User: What is the target, and where does the binder sit?

Reply: It is a Ty3 transposon capsid-like domain-containing protein from Gossypium, possibly just one domain of it. The nanobody covers a patch of helices and adjoining loops, mixing hydrophobic and polar side chains. Structures and binding outcomes here are all predicted, not measured.

User: These are the starting sequences, each numbered sequentially along its chain.

Target: MYARGIREHFGTDSFIDPMTELVILKQHGSVDQFHDGFLSLLNLLNLPEQHALSIFISNLKTEIGQYLKLFKPQTLVEGYNLARQVKNIVLGQVKKGFTVGSASSSS

Nanobody: QVQLAESGGGLVQPGGSLRLSCSASGGISRFLIMGWYRQAPGKQRELVASIVRTRSGTTNYADSVKGRFTISRDNVEKRVYLEMNNLKPEDTAVYYCNAERGASEYWGQGTQVTVSS

Each step modifies the template, the best design so far. First, are Val52 to Ile and Thr58 to Ser predicted to make a better binder?

Reply: No, predicted worse. In the template, these CDR2 residues lie against the target's Asp36, with Val52 also on Gly37. The variant has no reliable pose, so the cause is unclear, and the template stays.

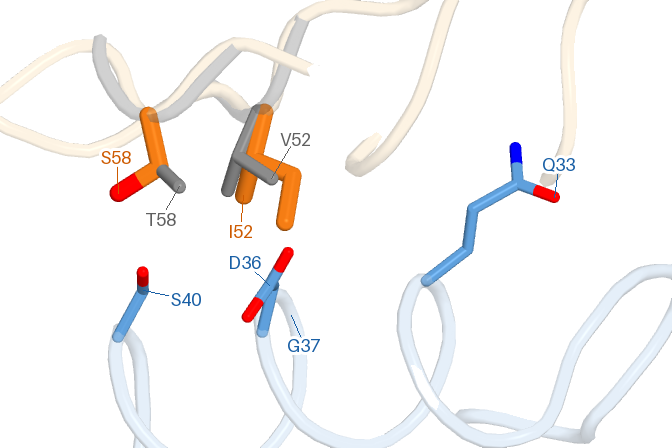
Val52 to Ile and Thr58 to Ser overlaid on the template's pose near target Asp36 and Gly37, with old side chains gray, new ones orange and target residues blue. Here and below, any dashes link polar atoms that lie close in one sampled model; some don't hold up in repeat predictions, and the text doesn't count them.

User: Would Ser50 to Tyr and Glu100 to Gln make binding worse or better?

Reply: Far better, by prediction, and this becomes the template. In CDR2, Ser50 only grazes the target's Gln33, whereas Tyr50 packs against Gln33 and Asp36 and hydrogen-bonds to Asp36. In CDR3, Gln100 stays on the target's His28 and adds a hydrogen bond to Gln33. The pose shifts, bringing binder Ile33 against Gln33 too. Tyrosine's reach and glutamine's neutral amide plausibly suit this polar, acidic patch, though their contributions cannot be separated.

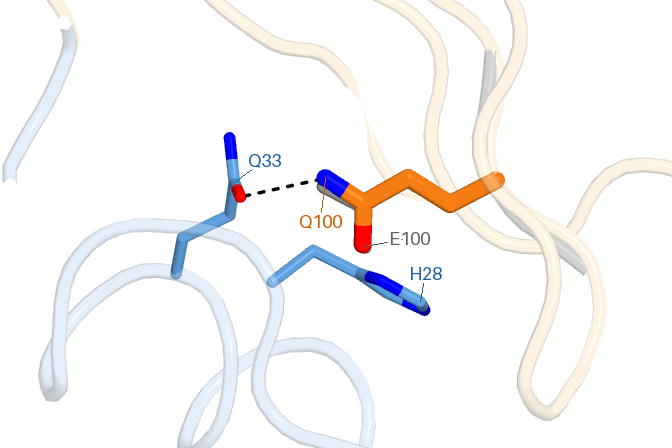
Glu100 to Gln by target His28 and Gln33, with the old binder overlaid on the new pose.

User: What is the expected effect of Ile33 to Tyr, Tyr50 to Ser and Gly102 to Ser?

Reply: Binding is expected to diminish greatly, with no dependable pose. In the template, Ile33 of CDR1 covers the target's Gln33 and Gly37, Tyr50 bonds to Asp36, and the backbone of Gly102 in CDR3 hydrogen-bonds to the target's His28 and Lys26 backbone. All three loops change, so no single substitution can be blamed.

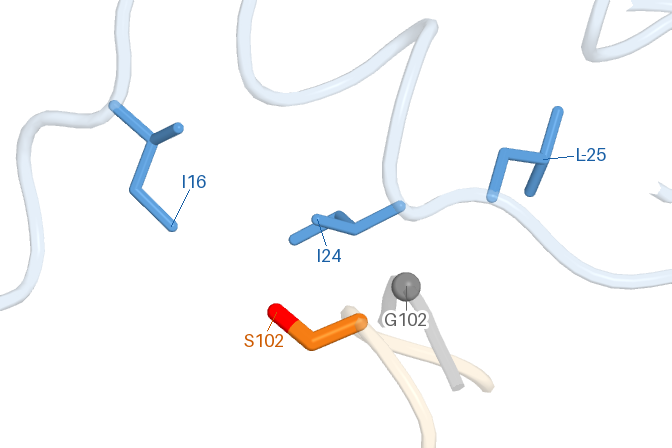
Gly102 to Ser overlaid on the template's pose near target Ile24 and Leu25.

User: Summarise the consequence of Gly26 to Arg, Arg30 to Lys and Leu32 to Ile.

Reply: Enhanced predicted binding, and these CDR1 substitutions join the template. Position 26 makes no lasting contact either way, Lys30 newly brushes the target's Phe15, and Ile32, like leucine, sits on its Leu25, Gly37 and Leu41. Binder Arg53 gains packing on the target's Ile16, and Arg101 on Glu21. A subtly better seating may explain the gain.

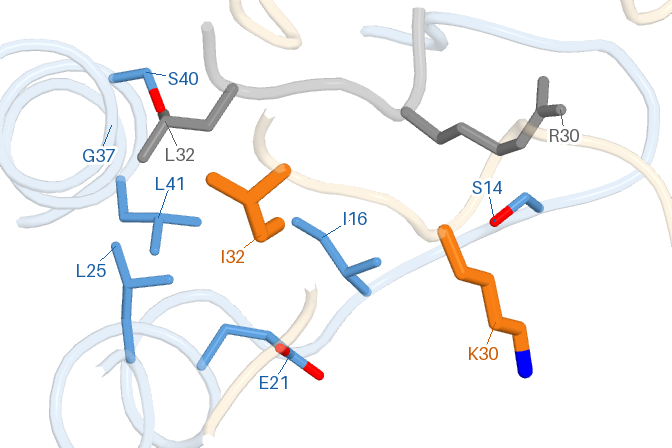
Leu32 to Ile and Arg30 to Lys near target Leu25, Gly37 and Leu41.

User: Do Ile32 to Pro and Gly102 to Arg strengthen the binder's hold?

Reply: No, predicted binding gets far weaker, without a credible pose. Proline could distort CDR1 where Ile32 meets the target's Leu25 and Leu41, while arginine could crowd the close backbone approach to Lys26.

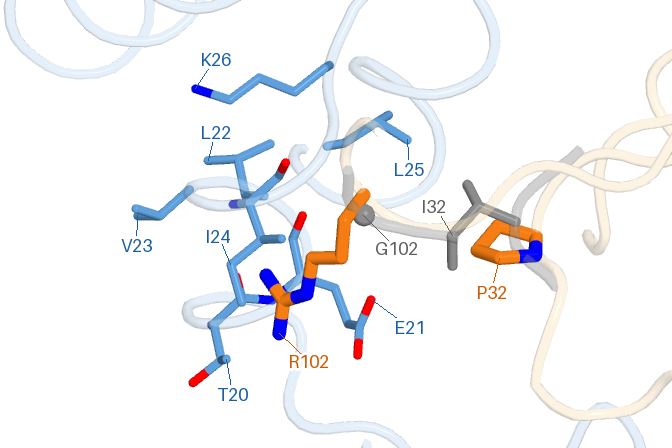
Ile32 to Pro and Gly102 to Arg overlaid on the template's pose near target Ile24, Leu25 and Lys26.

User: After Arg53 to Met and Thr54 to Val, how does the binder compare with the template?

Reply: It is predicted to bind comparably, so the template stays. In CDR2, Arg53 rests on the target's Phe10 and Ile16, while Met53 has no stable contact. Val54 keeps threonine's contact with the target's Ser40 and adds Phe10, perhaps offsetting the loss.

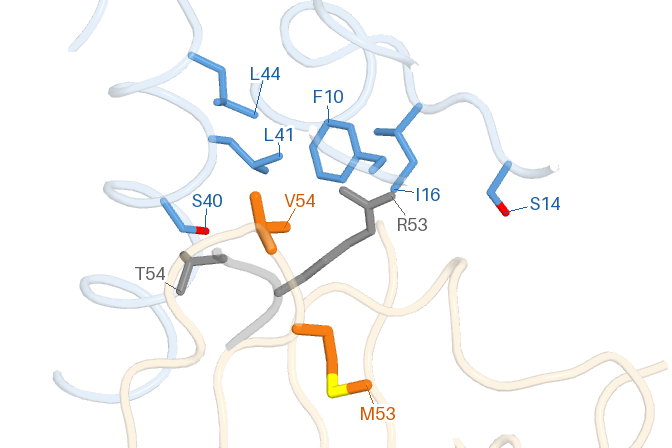
Arg53 to Met and Thr54 to Val near target Phe10, Ile16 and Ser40.

User: Are Val52 to Gln, Gly102 to Phe and Ser104 to Leu predicted to give a better binder?

Reply: No, predicted far worse, and no pose is trustworthy. Val52 normally lies on the target's Asp36, Gly102 bonds to Lys26 and His28, and Ser104 in CDR3 skims His28. Each replacement is larger, so crowding is plausible.

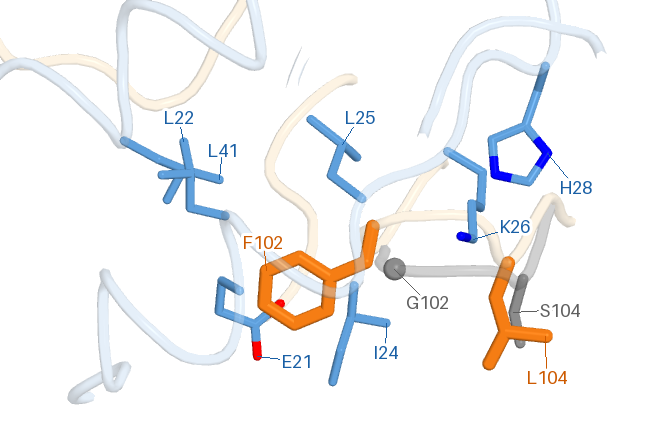
Gly102 to Phe and Ser104 to Leu overlaid on the template's pose near target Lys26 and His28.

User: Would Arg53 to Lys and Gly102 to Leu make binding worse or better?

Reply: Far worse, the prediction says. Lys53 trades the target's Phe10 and Ile16 for Phe15 and a hydrogen bond to Ser14. Leu102 packs on the target's Glu21 and Ile24 and keeps the His28 bond, but loses the backbone pairing with Lys26. Binder Ile32 moves from Leu25 to Phe15, and Arg101 stops packing on Glu21. The new contacts apparently cannot replace the old.

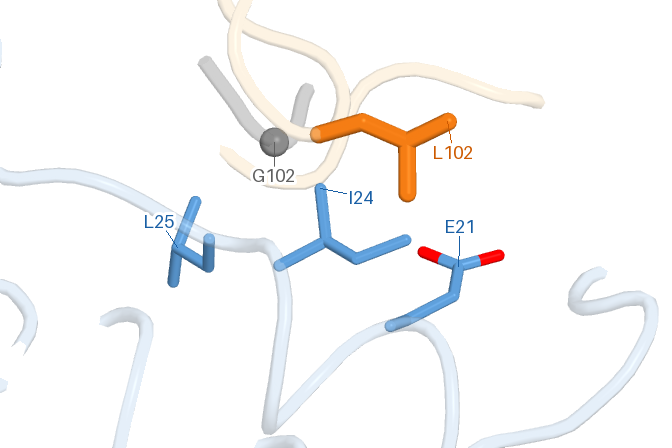
Gly102 to Leu beside target Glu21, Ile24 and Leu25.

User: What effect is expected from Ile33 to Tyr with Gly102 to Ser?

Reply: A large expected drop in binding. Tyr33 still covers the target's Gln33 and Gly37, but Ser102 swaps glycine's backbone bonds for contact with Ile24. Binder Gln100 switches its hydrogen bond from Gln33 to the Lys26 backbone, Ala103 bonds to His28, and Arg101 loses its salt bridge with Glu21. Even a small side chain at 102 may rearrange CDR3.

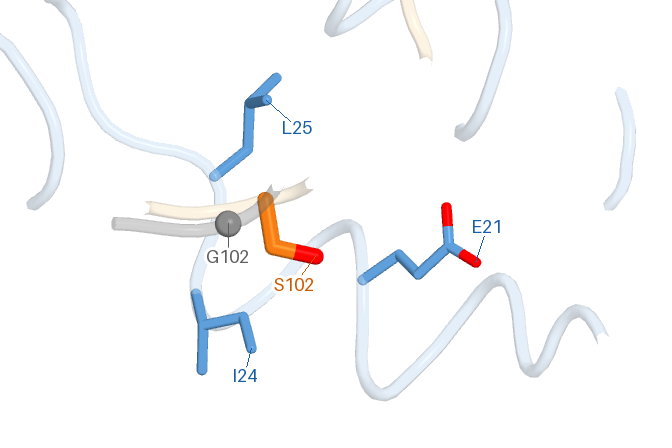
Gly102 to Ser beside target Glu21, Ile24 and Leu25.

User: Sum up Tyr50 to Ser with Glu105 to Asp.

Reply: Greatly reduced predicted binding. Ser50 gives up tyrosine's hold on the target's Gln33 and Asp36 and merely grazes Ser40. Asp105 in CDR3 stays on His28 and gains a hydrogen bond to Gln33, but the pose shifts, pulling binder Ile32 off Leu25, Gly37 and Leu41. Tyr50 may therefore help orient the whole nanobody.

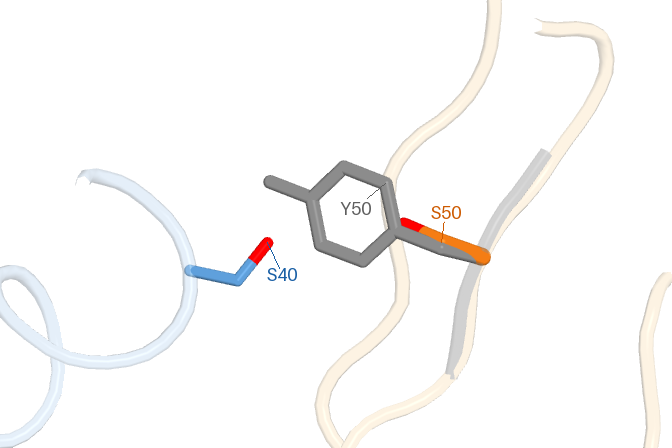
Tyr50 to Ser near target Ser40, with the old binder overlaid on the new pose.

User: Do Val52 to Asn and Ala103 to Tyr tighten binding?

Reply: No, it is predicted to be far weaker, with no convincing pose. Asparagine makes the contact with the target's Asp36 polar, and tyrosine adds a ring where Ala103 of CDR3 lightly meets Ile24, Lys26 and His28. Either might disturb the fit.

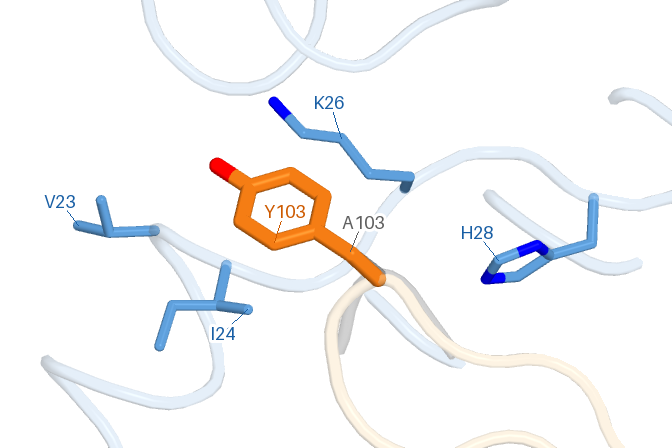
Ala103 to Tyr overlaid on the template's pose near target Ile24, Lys26 and His28.

User: Following Lys30 to Arg, Ile32 to Leu and Tyr50 to Ser, how does it compare with the template?

Reply: Its predicted binding is far worse, and its pose uncertain. All three restore starting residues. Arg30 and Leu32 already accompanied Tyr50 in an earlier template, so losing tyrosine's contacts with the target's Gln33 and Asp36 is the likeliest cause.

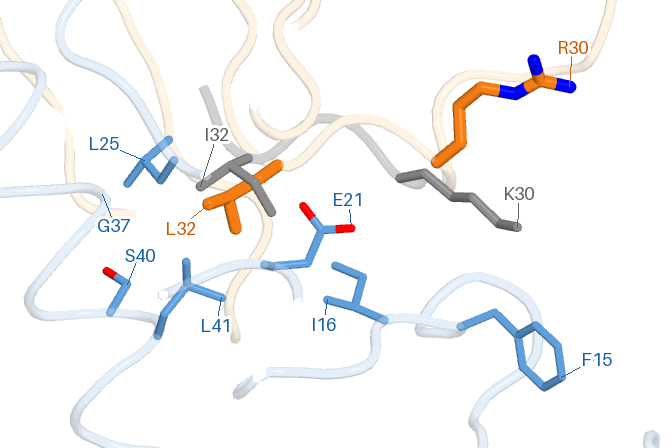
Ile32 to Leu and Lys30 to Arg near target Phe15, Leu25 and Leu41.

User: Is the variant with Thr54 to Val and Gly102 to Leu predicted to be better?

Reply: No, predicted far worse. Val54 stays on the target's Ser40. Leu102 adds packing on Glu21 and Ile24 and this time keeps the backbone bonds, yet binder Arg101 loses Glu21, salt bridge included, and Arg53 leaves Ile16. Since Val54 was tolerated alongside Met53, suspicion falls on leucine displacing its neighbour.

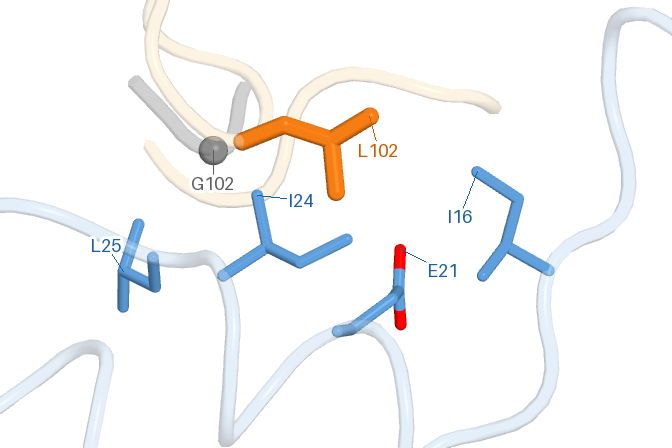
Gly102 to Leu near target Ile16, Glu21 and Ile24.

User: Would Ser29 to Arg, Tyr50 to Trp and Ala103 to Tyr hurt or help?

Reply: They are predicted to hurt greatly, leaving no reliable pose. Ser29 in CDR1 only skims the target's Ser14, and Ala103 also touches lightly. Tryptophan is aromatic but lacks tyrosine's hydroxyl, the probable partner of the target's Asp36. Added bulk at any of these positions could also matter.

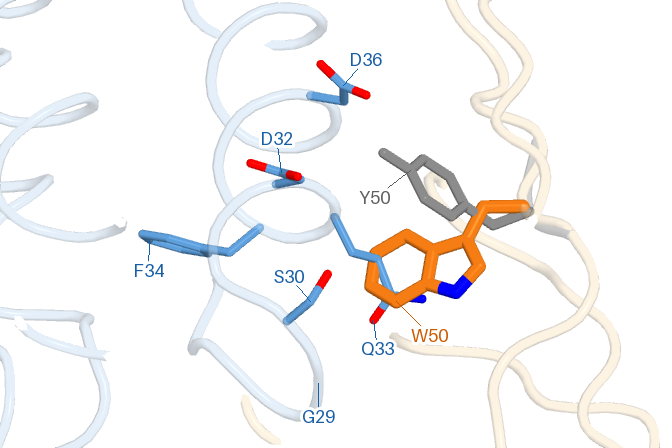
Tyr50 to Trp overlaid on the template's pose near target Asp32, Gln33 and Asp36.

User: What is expected from Tyr50 to Asp, Arg55 to Leu and Gln100 to Glu?

Reply: Binding is expected to fall sharply, and no pose is dependable. Arg55 in CDR2 has only glancing contact with the target's Phe10. Asp50 would bring negative charge toward the target's Asp36, and Glu100 lacks the amide that can donate a hydrogen bond to Gln33. Charge repulsion is a reasonable guess.

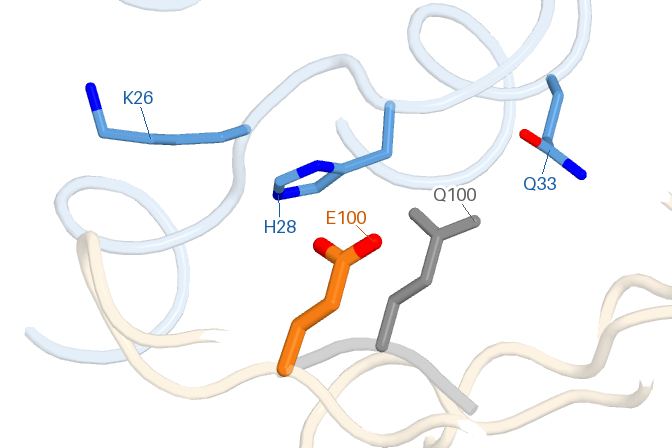
Gln100 to Glu near target Lys26, His28 and Gln33.

User: Summarise Ser29 to Ile with Ile32 to His.

Reply: Much reduced predicted binding, without a settled pose. Ile29 adds bulk beside the target's Ser14, and His32 puts a polar ring where isoleucine meets Leu25, Gly37 and Leu41. That hydrophobic patch probably prefers an aliphatic partner.

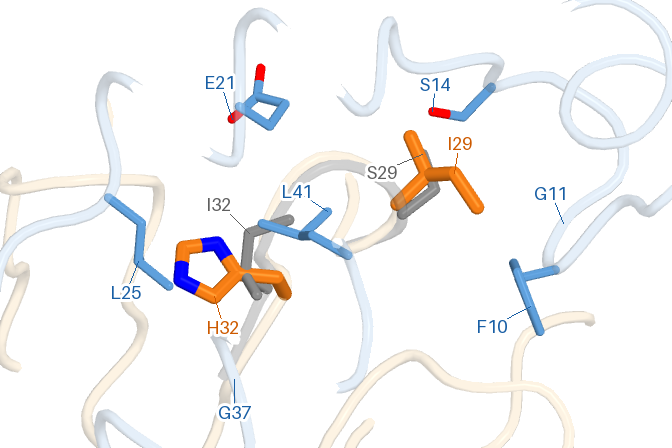
Ile32 to His and Ser29 to Ile overlaid on the template's pose near target Ser14, Leu25 and Leu41.

User: Do Arg101 to Tyr and Glu105 to Asp strengthen the hold?

Reply: No, predicted binding gets weaker. Tyr101 still packs on the target's Glu21, but a hydrogen bond replaces the salt bridge, while Asp105 remains on His28. Binder Ile32 loses Leu25 and Arg53 loses Ile16. A neutral hydroxyl seems a poorer match for glutamate than a positive charge.

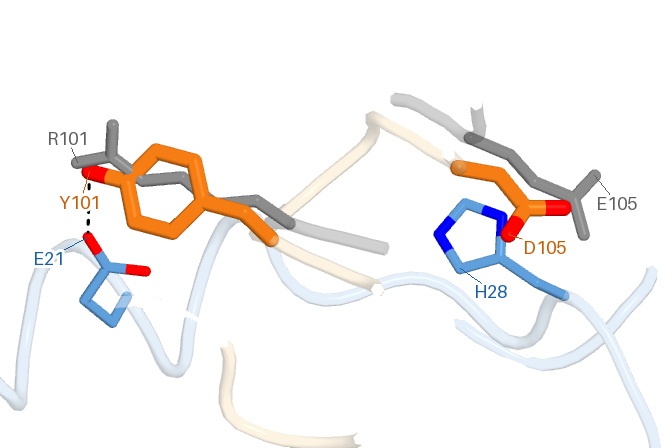
Arg101 to Tyr and Glu105 to Asp beside target Glu21 and His28.

User: With Ile33 to Tyr and Ser104 to Asp, how does it compare with the template?

Reply: It is predicted to bind worse. Tyr33 keeps its packing and adds hydrogen bonds to the target's backbone at Gln33, Phe34 and Gly37, while Asp104, like serine, just brushes His28. However, binder Gln100 trades Gln33 for the Lys26 backbone, Gly102 loses its His28 bond, and Arg53 leaves Ile16. Gln100 made the same switch with Tyr33 earlier, suggesting that the ring displaces it.

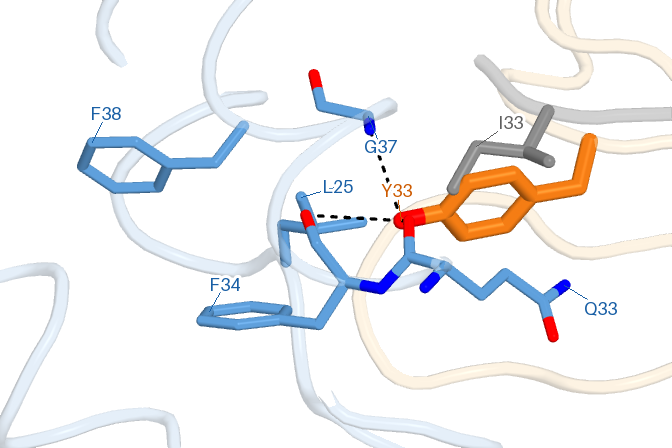
Ile33 to Tyr beside target Gln33, Phe34 and Gly37.

User: Are Ile33 to Val and Gln100 to Leu predicted to make a better binder?

Reply: No, predicted worse. The shorter Val33 touches the target's Gln33 but no longer Gly37. Leu100 packs on His28 and Gln33, but its side chain cannot hydrogen-bond, and the binder's framework Tyr37 also loses its bond to Gln33. That target residue appears to need polar partners.

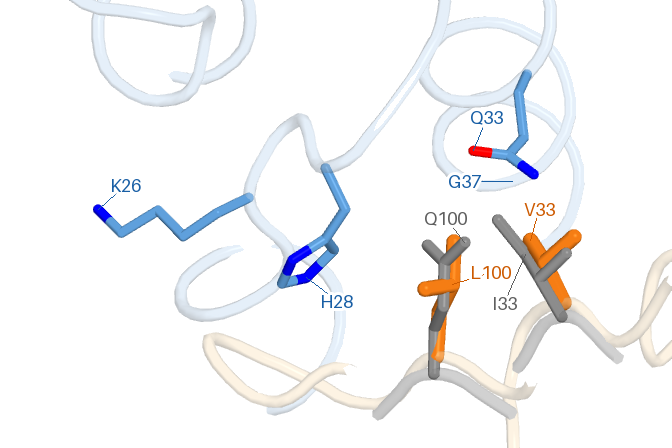
Gln100 to Leu and Ile33 to Val near target His28, Gln33 and Gly37.

User: Which design is best overall?

Reply: The template carrying Gly26 to Arg, Arg30 to Lys, Leu32 to Ile, Ser50 to Tyr and Glu100 to Gln. It is predicted to bind far better than the start, with a confidently modelled interface.

Final nanobody: QVQLAESGGGLVQPGGSLRLSCSASRGISKFIIMGWYRQAPGKQRELVAYIVRTRSGTTNYADSVKGRFTISRDNVEKRVYLEMNNLKPEDTAVYYCNAQRGASEYWGQGTQVTVSS

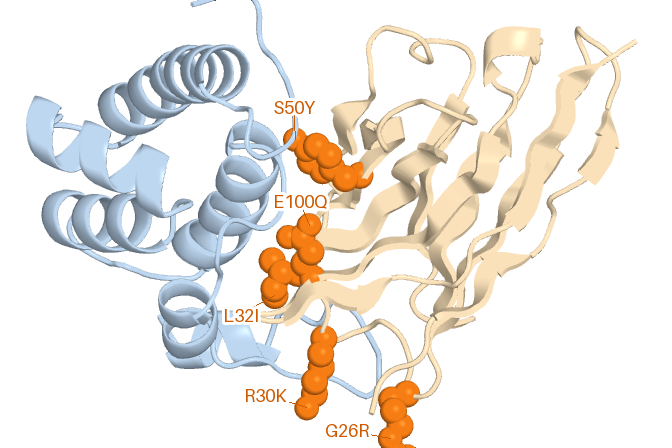
The final complex, with the target pale blue, the binder pale orange and side chains that differ from the start as orange spheres.

User: What does this target want from a binder?

Reply: The predictions favor tyrosine at binder position 50 and glutamine at 100, hydrogen-bonding to the target's Asp36 and Gln33. They favor glycine at 102 for a close backbone approach to Lys26 and His28, beside an arginine at 101 that pairs with Glu21. Aliphatic side chains suit the rest of the core: Ile32 on the target's Leu25 and Leu41, Ile33 on Gly37 and Val52 on Asp36. The framework also contributes, with Tyr37 bonding to the target's Gln33, Asn75 on Phe10 and Lys78 pairing with Asp13. Positions 53 and 54 look more tolerant.

Substitutions always came in groups, so these preferences are inferences. Still, the predictions argue against any side chain at 102, replacing Tyr50, proline or histidine at 32, tyrosine at 33 or 103, and adding contacts at the expense of the existing polar network.